# Refining a nanobody against a Bowmanella phospholipase

The nanobody covers a patch of helices, strands and loops on a phospholipase from Bowmanella, where acidic side chains lie among aromatic rings, prolines and alanines. Every structure and outcome here is a computed prediction, with no assay behind it.

Target sequence: MRALVVSILMLVSYGLHGQEHRLYQSLVFQHNNSELPYRVLFPEHFDPHKRYPLILFLHGAGERGSDNSLQLTHGATLFAEDKVRANYPAIVIFPQAPKAQYWANVKLDRSTQPLTAVFSANPKPTEALAATIALMEEWSARPYVDKTRVYAGGLSMGGMGTLELLYHKPAMFAAALVICGAGDAALTSQYRKGMPVWLFHGEQDQVVSPAYTQTMYEAIRRSGGQAKVTWYPEVGHNSWNPAFAEPDLLAWLFSHTLPAKGAVQEQ

Starting nanobody: QVQLVESGGGLVQPRGSLRLSCAASGFTVSLAFMSWYRQAPGKEREMVSTIYPNSGRTNYSDSVKGRFTISRDNAKNTVYLHMNSLKPEDTAVYYCNAHVGVLQPWGQGTQVTVSS

A model of the two together, with the target as the first chain:
């Protein structure tokens, strides 16, 4: 009885999201003697002679593994909706971090609740993040990718990874979405000038304190970035649900472009 | 050195009131994200209230909304938790916490006991 109920719930879960998740191709990226599984969504009517935006999305700690499927749990369905694919055609990439790794180079002290995040000065990327950077370099070089419209986003562990990516690759991303994350305010001085970042946090989050989002919001603005923040006063550690439901989310994201090369250097 | 020192806890009757104080040193409370947390016996620590830097915007957990008020006195560099209509389920150790830059200090806590 209990085993049958668990199996039915798993099949129902796959059935509810299975059609949208099947639109994501399963691939594996080889990097420095390791593998990075990832899923990729192409535009509905893909034309290799056009140039499309490229979106990277980083999952949370609970979606780590090696099945190349669990990373689609939060956010993948949004980009696969019929209206979204019609109005915002893009290439969307969901890499999967191994269970033993983290996106951000951060030490978490869980002896406090909410957790305390301890950041290293001048962090090196984790193996998973370094592989993800190399993956994005490879994809952004493809002739059908618009290098001025490369975006990053992530939730929880992936929000932390997204904030660290903006330090490692200050010229790669035109804008970023950061959901219930944390970062090192000291790194924001090395973000691209004018970097657009939209941060989201539940104000009752007992896993990752909303204070981390407040700190990064203020630090990004002081460093010349374009920080936007949305607070959810009655939400805990699942603010990705209301964030994905924001009516202006994709319009905001796609409104940002990197400057053309050459024009930046003359200023 | 950065420090937080809580005071004002004690024994109180149901429907009574208390005011907790969190005196800060080594940083300015109006520039910090200041919070009260509590931990009842056998339970996890939970957020009670926050006050945001600069604006002073506040947030409350559902369990205390309408009964507790967080405030700060910038001249005394102190944050308060005004607790009204106290219930036995409010019995806990109350902790002050701050986020200021990379620093995340906690106080030692102050016991609040509401008799049944």
């Amino acid at each position: 009885m209990r085993a049958l109920v668990v199996s039915i719930l798993m099949l129902v879960s796959y059935g509810l999201h299975g059609q949208e998740h099947r639109l994501y191709q399963s691939l594996v990226f080889q990097h420095n003697n390791s593998e990075l599984p990832y899923r990729v969504l192409f535009p509905e009517h893909f034309d290799p002679h056009k140039r499309y935006p490229l979106i990277l999305f980083l999952h949370g700690a609970g979606e780590r593994g090696s099945d190349n499927s669990l990373q689609l749990t939060h956010g993948a369905t949004l980009f696969a909706e019929d209206k979204v694919r019609a109005n915002y055609p893009a290439i969307v990439i969901f890499p999967q971090a191994p269970k033993a790794q983290y996106w951000a180079n951060v030490k978490l002290d869980r002896s406090t609740q909410p957790l305390t995040a301890v950041f290293s000065a001048n962090p090196k990327p984790t193996e998973a993040l370094a592989a993800t950077i190399a993956l994005m370099e490879e994809w952004s070089a493809r002739p059908y990718v618009d290098k001025t419209r490369v975006y990053a986003g992530g939730l929880s562990m992936g929000g932390m990874g997204t904030l660290e990516l903006l330090y490692h690759k200050p010229a790669m991303f035109a804008a970023a979405l950061v959901i219930c994350g944390a970062g090192d305010a000291a790194l924001t001085s090395q973000y691209r000038k004018g970097m657009p970042v939209w941060l989201f946090h539940g104000e009752q989050d007992q896993v990752v304190s909303p204070a981390y989002t407040q700190t990064m919001y203020e630090a990004i603005r002081r460093s010349g970035g374009q920080a936007k923040v949305t607070w959810y006063p009655e939400v805990g550690h699942n603010s990705w649900n209301p964030a994905f439901a924001e009516p202006d989310l994709l319009a905001w994201l796609f409104s940002h472009t990197l400057p053309a090369k050459g024009a930046v250097q003359e200023q | 050195q950065v420090q937080l020192v809580e005071s004002g806890g004690g024994l109180v009757q149901p429907r009574g009131s208390l005011r907790l104080s969190c005196a800060a040193s080594g940083f300015t409370v109006s520039l910090a994200f200041m919070s009260w947390y509590r931990q009842a016996p056998g339970k996890e620590r939970e957020m009670v209230s926050t006050i945001y830097p600069n604006s002073g915007r506040t947030n409350y957990s559902d369990s205390v909304k309408g009964r507790f008020t967080i405030s700060r006195d910038n001249a005394k560099n102190t944050v308060y938790l005004h607790m009204n209509s106290l219930k036995p389920e409010d019995t806990a150790v109350y902790y002050c916490n701050a986020h200021v830059g990379v620093l995340q200090p906690w106080g030692q806590g102050t016991q609040v006991t509401v008799s049944s």

Residues are numbered sequentially along each chain, without an antibody numbering scheme. Each variant is built on the best design so far, called the parent, and compared with it.

## 1. L31->S and N54->R

The variant with L31->S in CDR1 and N54->R in CDR2 should, by prediction, bind much more tightly than the starting design. Position 31 makes no lasting target contact as leucine or serine, and arginine at 54 only grazes target E218, as asparagine did. A positive charge near glutamate could help, but the contacts do not explain the gain. Both substitutions carry forward.

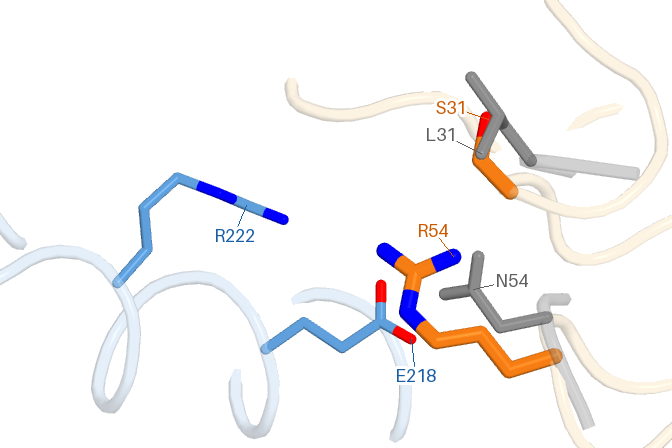
N54->R and L31->S with target E218 and R222, showing old side chains in gray, new ones in orange and target residues in blue. In every panel, a dashed line is a polar contact in that particular model; the text follows the consensus of the predictions, so the two can differ.

## 2. F33->M and G101->N

The computed binding call for F33->M in CDR1 with G101->N in CDR3 is a large loss. The parent's F33 ring rests against target P210, A211 and Q214, while its G101 brushes target A185 and T215. The variant cannot be placed reliably on the target. Flexible methionine may replace the flat ring poorly, or asparagine may crowd the space that glycine leaves. The parent stays.

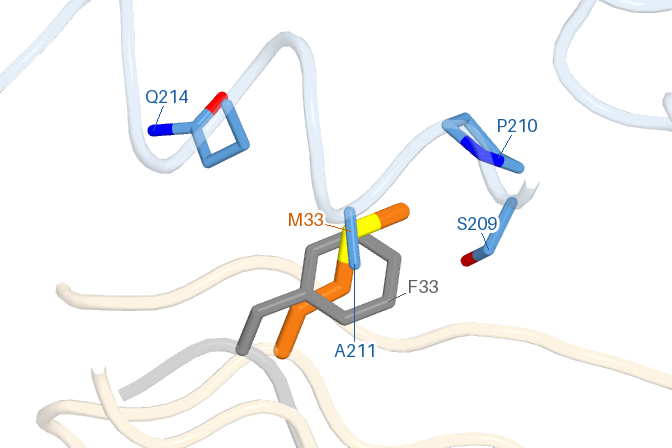
F33->M with target S209, P210, A211 and Q214.

## 3. Y52->L and R57->I

Think of the CDR2 pair Y52->L and R57->I as a major predicted downgrade. In the parent, Y52 hydrogen-bonds to target E203 and leans on it, Q214 and W231. Binder R57 forms a salt bridge with E203 and also touches W231. No dependable binding arrangement emerges for the variant. Neither new side chain offers the glutamate a polar partner, a plausible cause of the loss. Neither is kept.

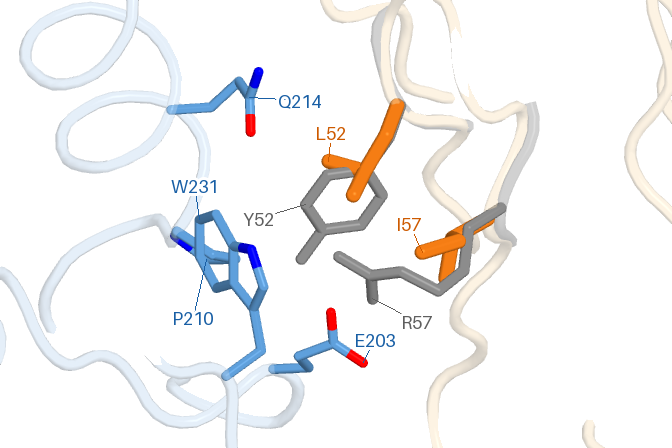
Y52->L and R57->I, overlaid on the parent's pose, with target E203, P210, Q214 and W231.

## 4. R57->K and H99->V

With R57->K and the CDR3 substitution H99->V, the modelled interaction is greatly weakened, and the variant's position on the target is uncertain. Lysine keeps the charge but lacks the flat guanidinium group that arginine presents to target E203. Valine removes the ring that H99 lays against target A211 and Y212. Either change could be responsible, and the parent remains.

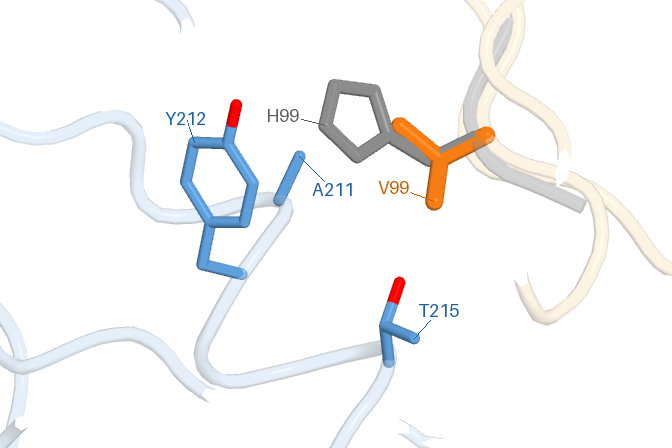
H99->V, overlaid on the parent's pose, with target A211, Y212 and T215.

## 5. P53->H and Q104->M

The variant carrying P53->H in CDR2 and Q104->M in CDR3 is expected to bind far less tightly than the parent. Binder P53 sits against target Q214. Binder Q104 lies along target Y212 and hydrogen-bonds to it and to the A117 backbone. Methionine cannot reproduce that amide chemistry, and replacing proline may loosen CDR2, but there is no trustworthy model of the complex to check. Both are dropped.

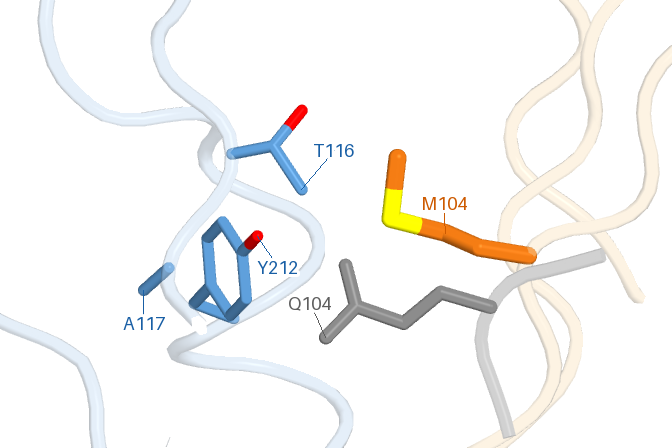
Q104->M with target T116, A117 and Y212.

## 6. Y52->M and V102->S

The predicted call for Y52->M with the CDR3 substitution V102->S is a gain. Methionine gives up tyrosine's contact with target E203 but still lies against Q214 and W231, so the hydroxyl appears dispensable. Where valine rested on target A185 and A186, serine hydrogen-bonds to D184 and the A186 backbone.

Elsewhere, binder R54 gains a salt bridge to target E218, and binder K65 loses one to target E234. The credit cannot be divided between the substitutions, and both enter the new parent.

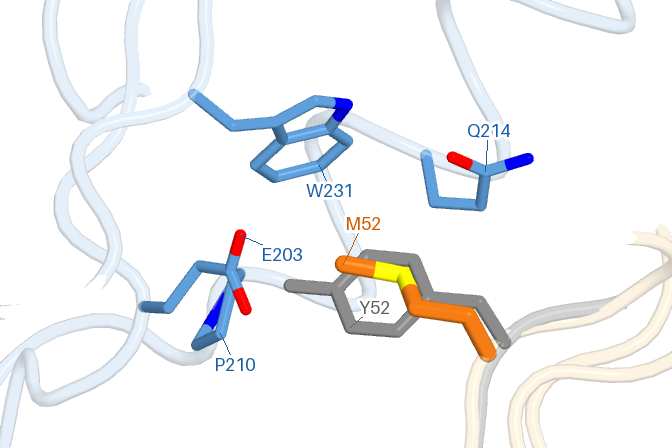
Y52->M with target E203, P210, Q214 and W231.

## 7. H99->D and G101->Y

Think of H99->D with G101->Y as a steep downgrade in computed binding. Aspartate puts a negative charge where histidine meets target A211 and Y212, and tyrosine adds a bulky ring near target A185 and T215. The variant finds no convincing placement, so poor charge fit and crowding remain only possible explanations. The parent is unchanged.

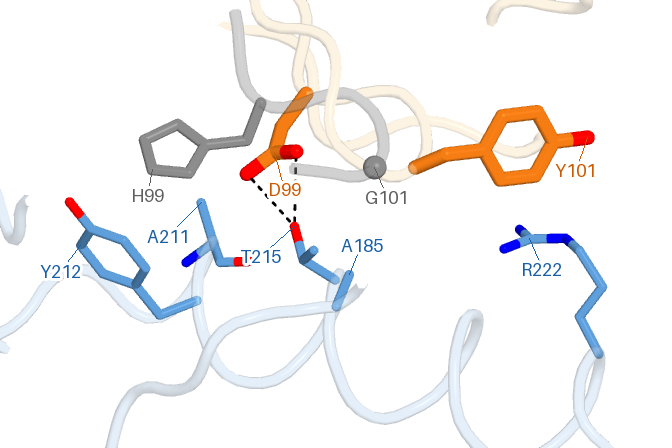
H99->D and G101->Y with target A185, A211, Y212, T215 and R222.

## 8. G56->D and S102->V

With G56->D in CDR2 and S102->V, the predicted interaction is weakened. Position 56 stays clear of the target. Valine regains nonpolar contact with target A185 and A186 but cannot make serine's hydrogen bonds, and added contact between binder R57 and target E203 does not compensate. This hints that serine suits 102 better, though aspartate near an acidic surface could also cost something. Neither is retained.

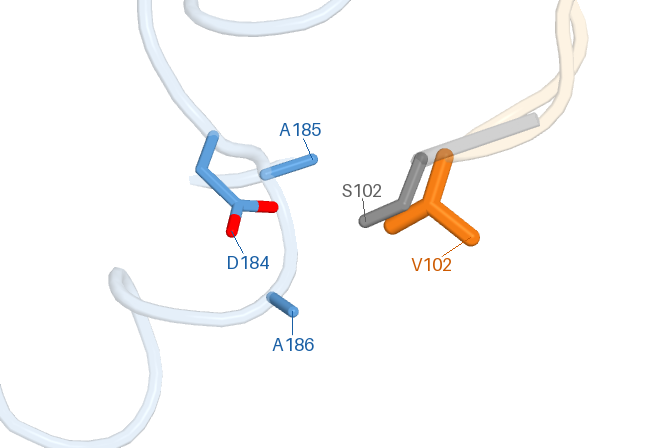
S102->V with target D184, A185 and A186.

## 9. R54->H and S102->K

The R54->H and S102->K variant is predicted to bind less tightly than the parent. Histidine merely skims target E218, losing the salt bridge. Lysine might seem a match for target D184, yet it only brushes A185 and A186, and serine's hydrogen bonds disappear.

Binder R57 gains contact with target E203, but binder F33 and Y37 lose contact with target Q214 and P114, respectively, suggesting a wider shift. The parent stands.

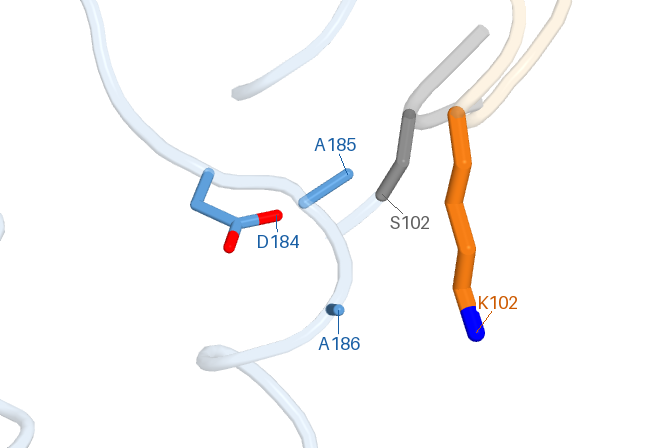
S102->K with target D184, A185 and A186.

## 10. V100->Q and G101->T

The modelled call for the CDR3 pair V100->Q and G101->T is a large loss. Glutamine grazes target T215, where valine had no persistent contact. Threonine lightly touches target A185 and R222 instead of glycine's A185 and T215.

Binder E44 and L103 pick up contacts with target S111 and T116, but binder S102 loses its hydrogen bonds and Y37 leaves target P114. A side chain at 101 may reshape the loop, which would fit the other losses involving this glycine. Both substitutions are discarded.

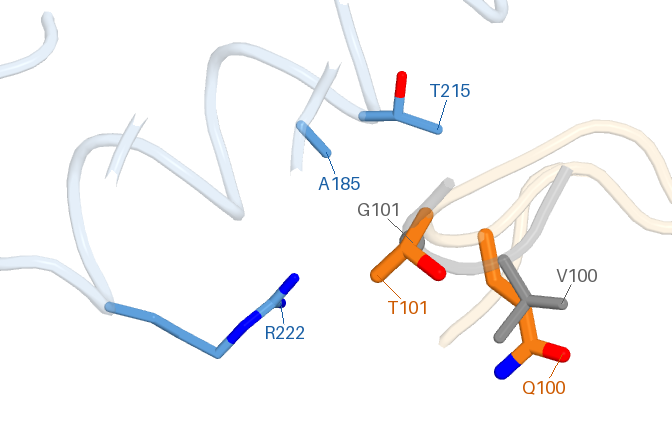
G101->T and V100->Q with target A185, T215 and R222.

## 11. R57->M and S102->A

Think of R57->M with S102->A as a severe downgrade to expected binding. Uncharged methionine hardly reaches target E203, so the salt bridge goes. Alanine lacks serine's hydroxyl and just brushes target D184 and A185. Losing polar contacts at separate sites probably accounts for the drop, and the parent is kept.

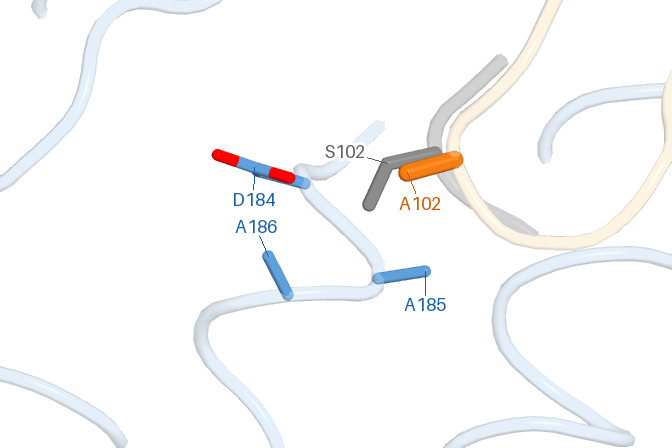
S102->A with target D184, A185 and A186.

## 12. R54->K and Q104->E

In the R54->K and Q104->E variant, the computed interaction is weakened. Lysine does not hold the salt bridge to target E218. Glutamate still lies against target Y212 and hydrogen-bonds to it, but loses the bond to the A117 backbone, plausibly because it lacks glutamine's amide donor. Binder S102 also lets go of target D184. Neither substitution carries forward.

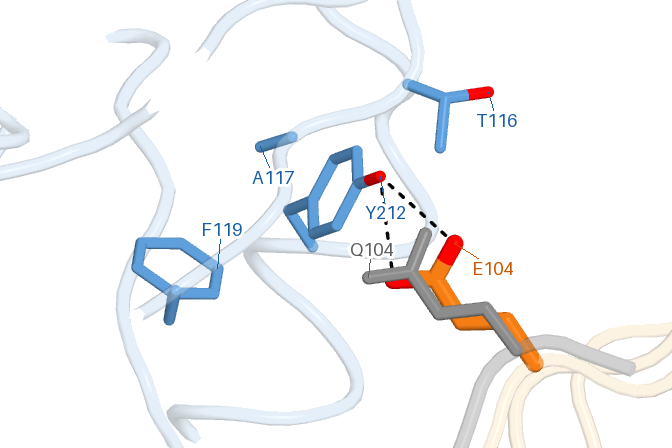
Q104->E with target T116, A117, F119 and Y212.

## 13. M52->F and R54->N

The M52->F and R54->N variant should bind more tightly than the parent, according to the prediction. Phenylalanine keeps methionine's contact with target W231 and trades Q214 for E203, against which binder R57 now also rests. Asparagine, the original residue at 54, makes no sustained contact.

The variant improves despite losing the salt bridge to target E218 and the hydrogen bonds from binder S102, so these appear nonessential. A rigid ring fitting against W231 is a plausible reason, though the substitution is not isolated. This variant becomes the parent.

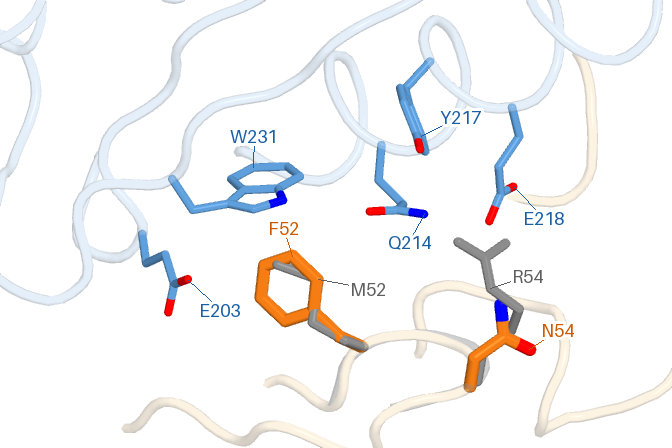
M52->F and R54->N with target E203, Q214, Y217, E218 and W231.

## 14. N54->G and S102->V

The predicted binding call for N54->G with S102->V is a loss. Neither residue at 54 holds a target contact. Valine settles against target A185 and A186, whereas serine only skims them and D184, and binder R57 fits less closely against target E203. Glycine may make CDR2 more flexible, but the contacts leave the cause unclear. The parent is retained.

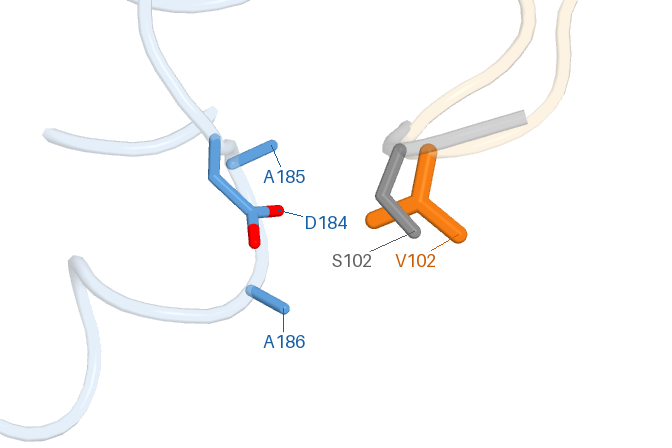
S102->V with target D184, A185 and A186.

## The resulting design

Variant 13 is the best overall. It differs from the start by L31->S, Y52->F and V102->S, has a confidently modelled interface and is predicted to bind far better.

Final sequence: QVQLVESGGGLVQPRGSLRLSCAASGFTVSSAFMSWYRQAPGKEREMVSTIFPNSGRTNYSDSVKGRFTISRDNAKNTVYLHMNSLKPEDTAVYYCNAHVGSLQPWGQGTQVTVSS

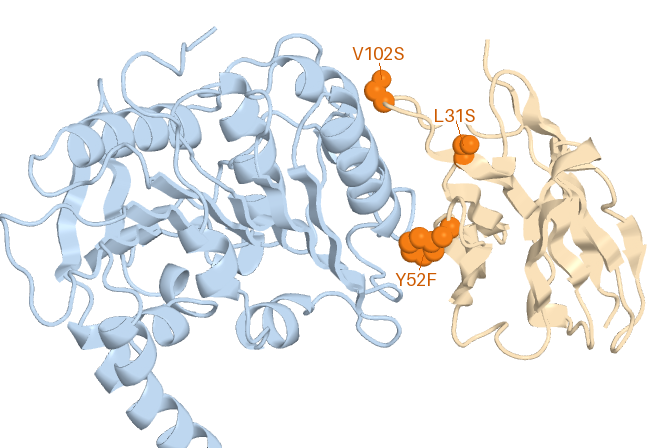
The final complex, with the target in pale blue, the binder in pale orange and side chains that differ from the start as orange spheres.

## What this target wants

Substitutions came in pairs, so preferences at single positions are inferences. The predictions favor a nonpolar side chain at binder 52, with phenylalanine in the best design, against target W231, and arginine at 57 to pair with target E203. They favor keeping the F33 ring over target P210, A211 and Q214, P53 against Q214, and H99 against A211 and Y212. At 104, a glutamine amide links target Y212 and the A117 backbone.

Binder N59 adds hydrogen bonds to target E203 and Q204, while framework Y37, R45, M47 and W106 meet the target loop from S111 to P114. Small, polar serine is favored at 102, even though its hydrogen bonds come and go, and position 54 need not be charged.

The predictions argue against replacing R57 or H99, adding a side chain at G101, removing the F33 ring or the Q104 amide, and putting valine or lysine at 102.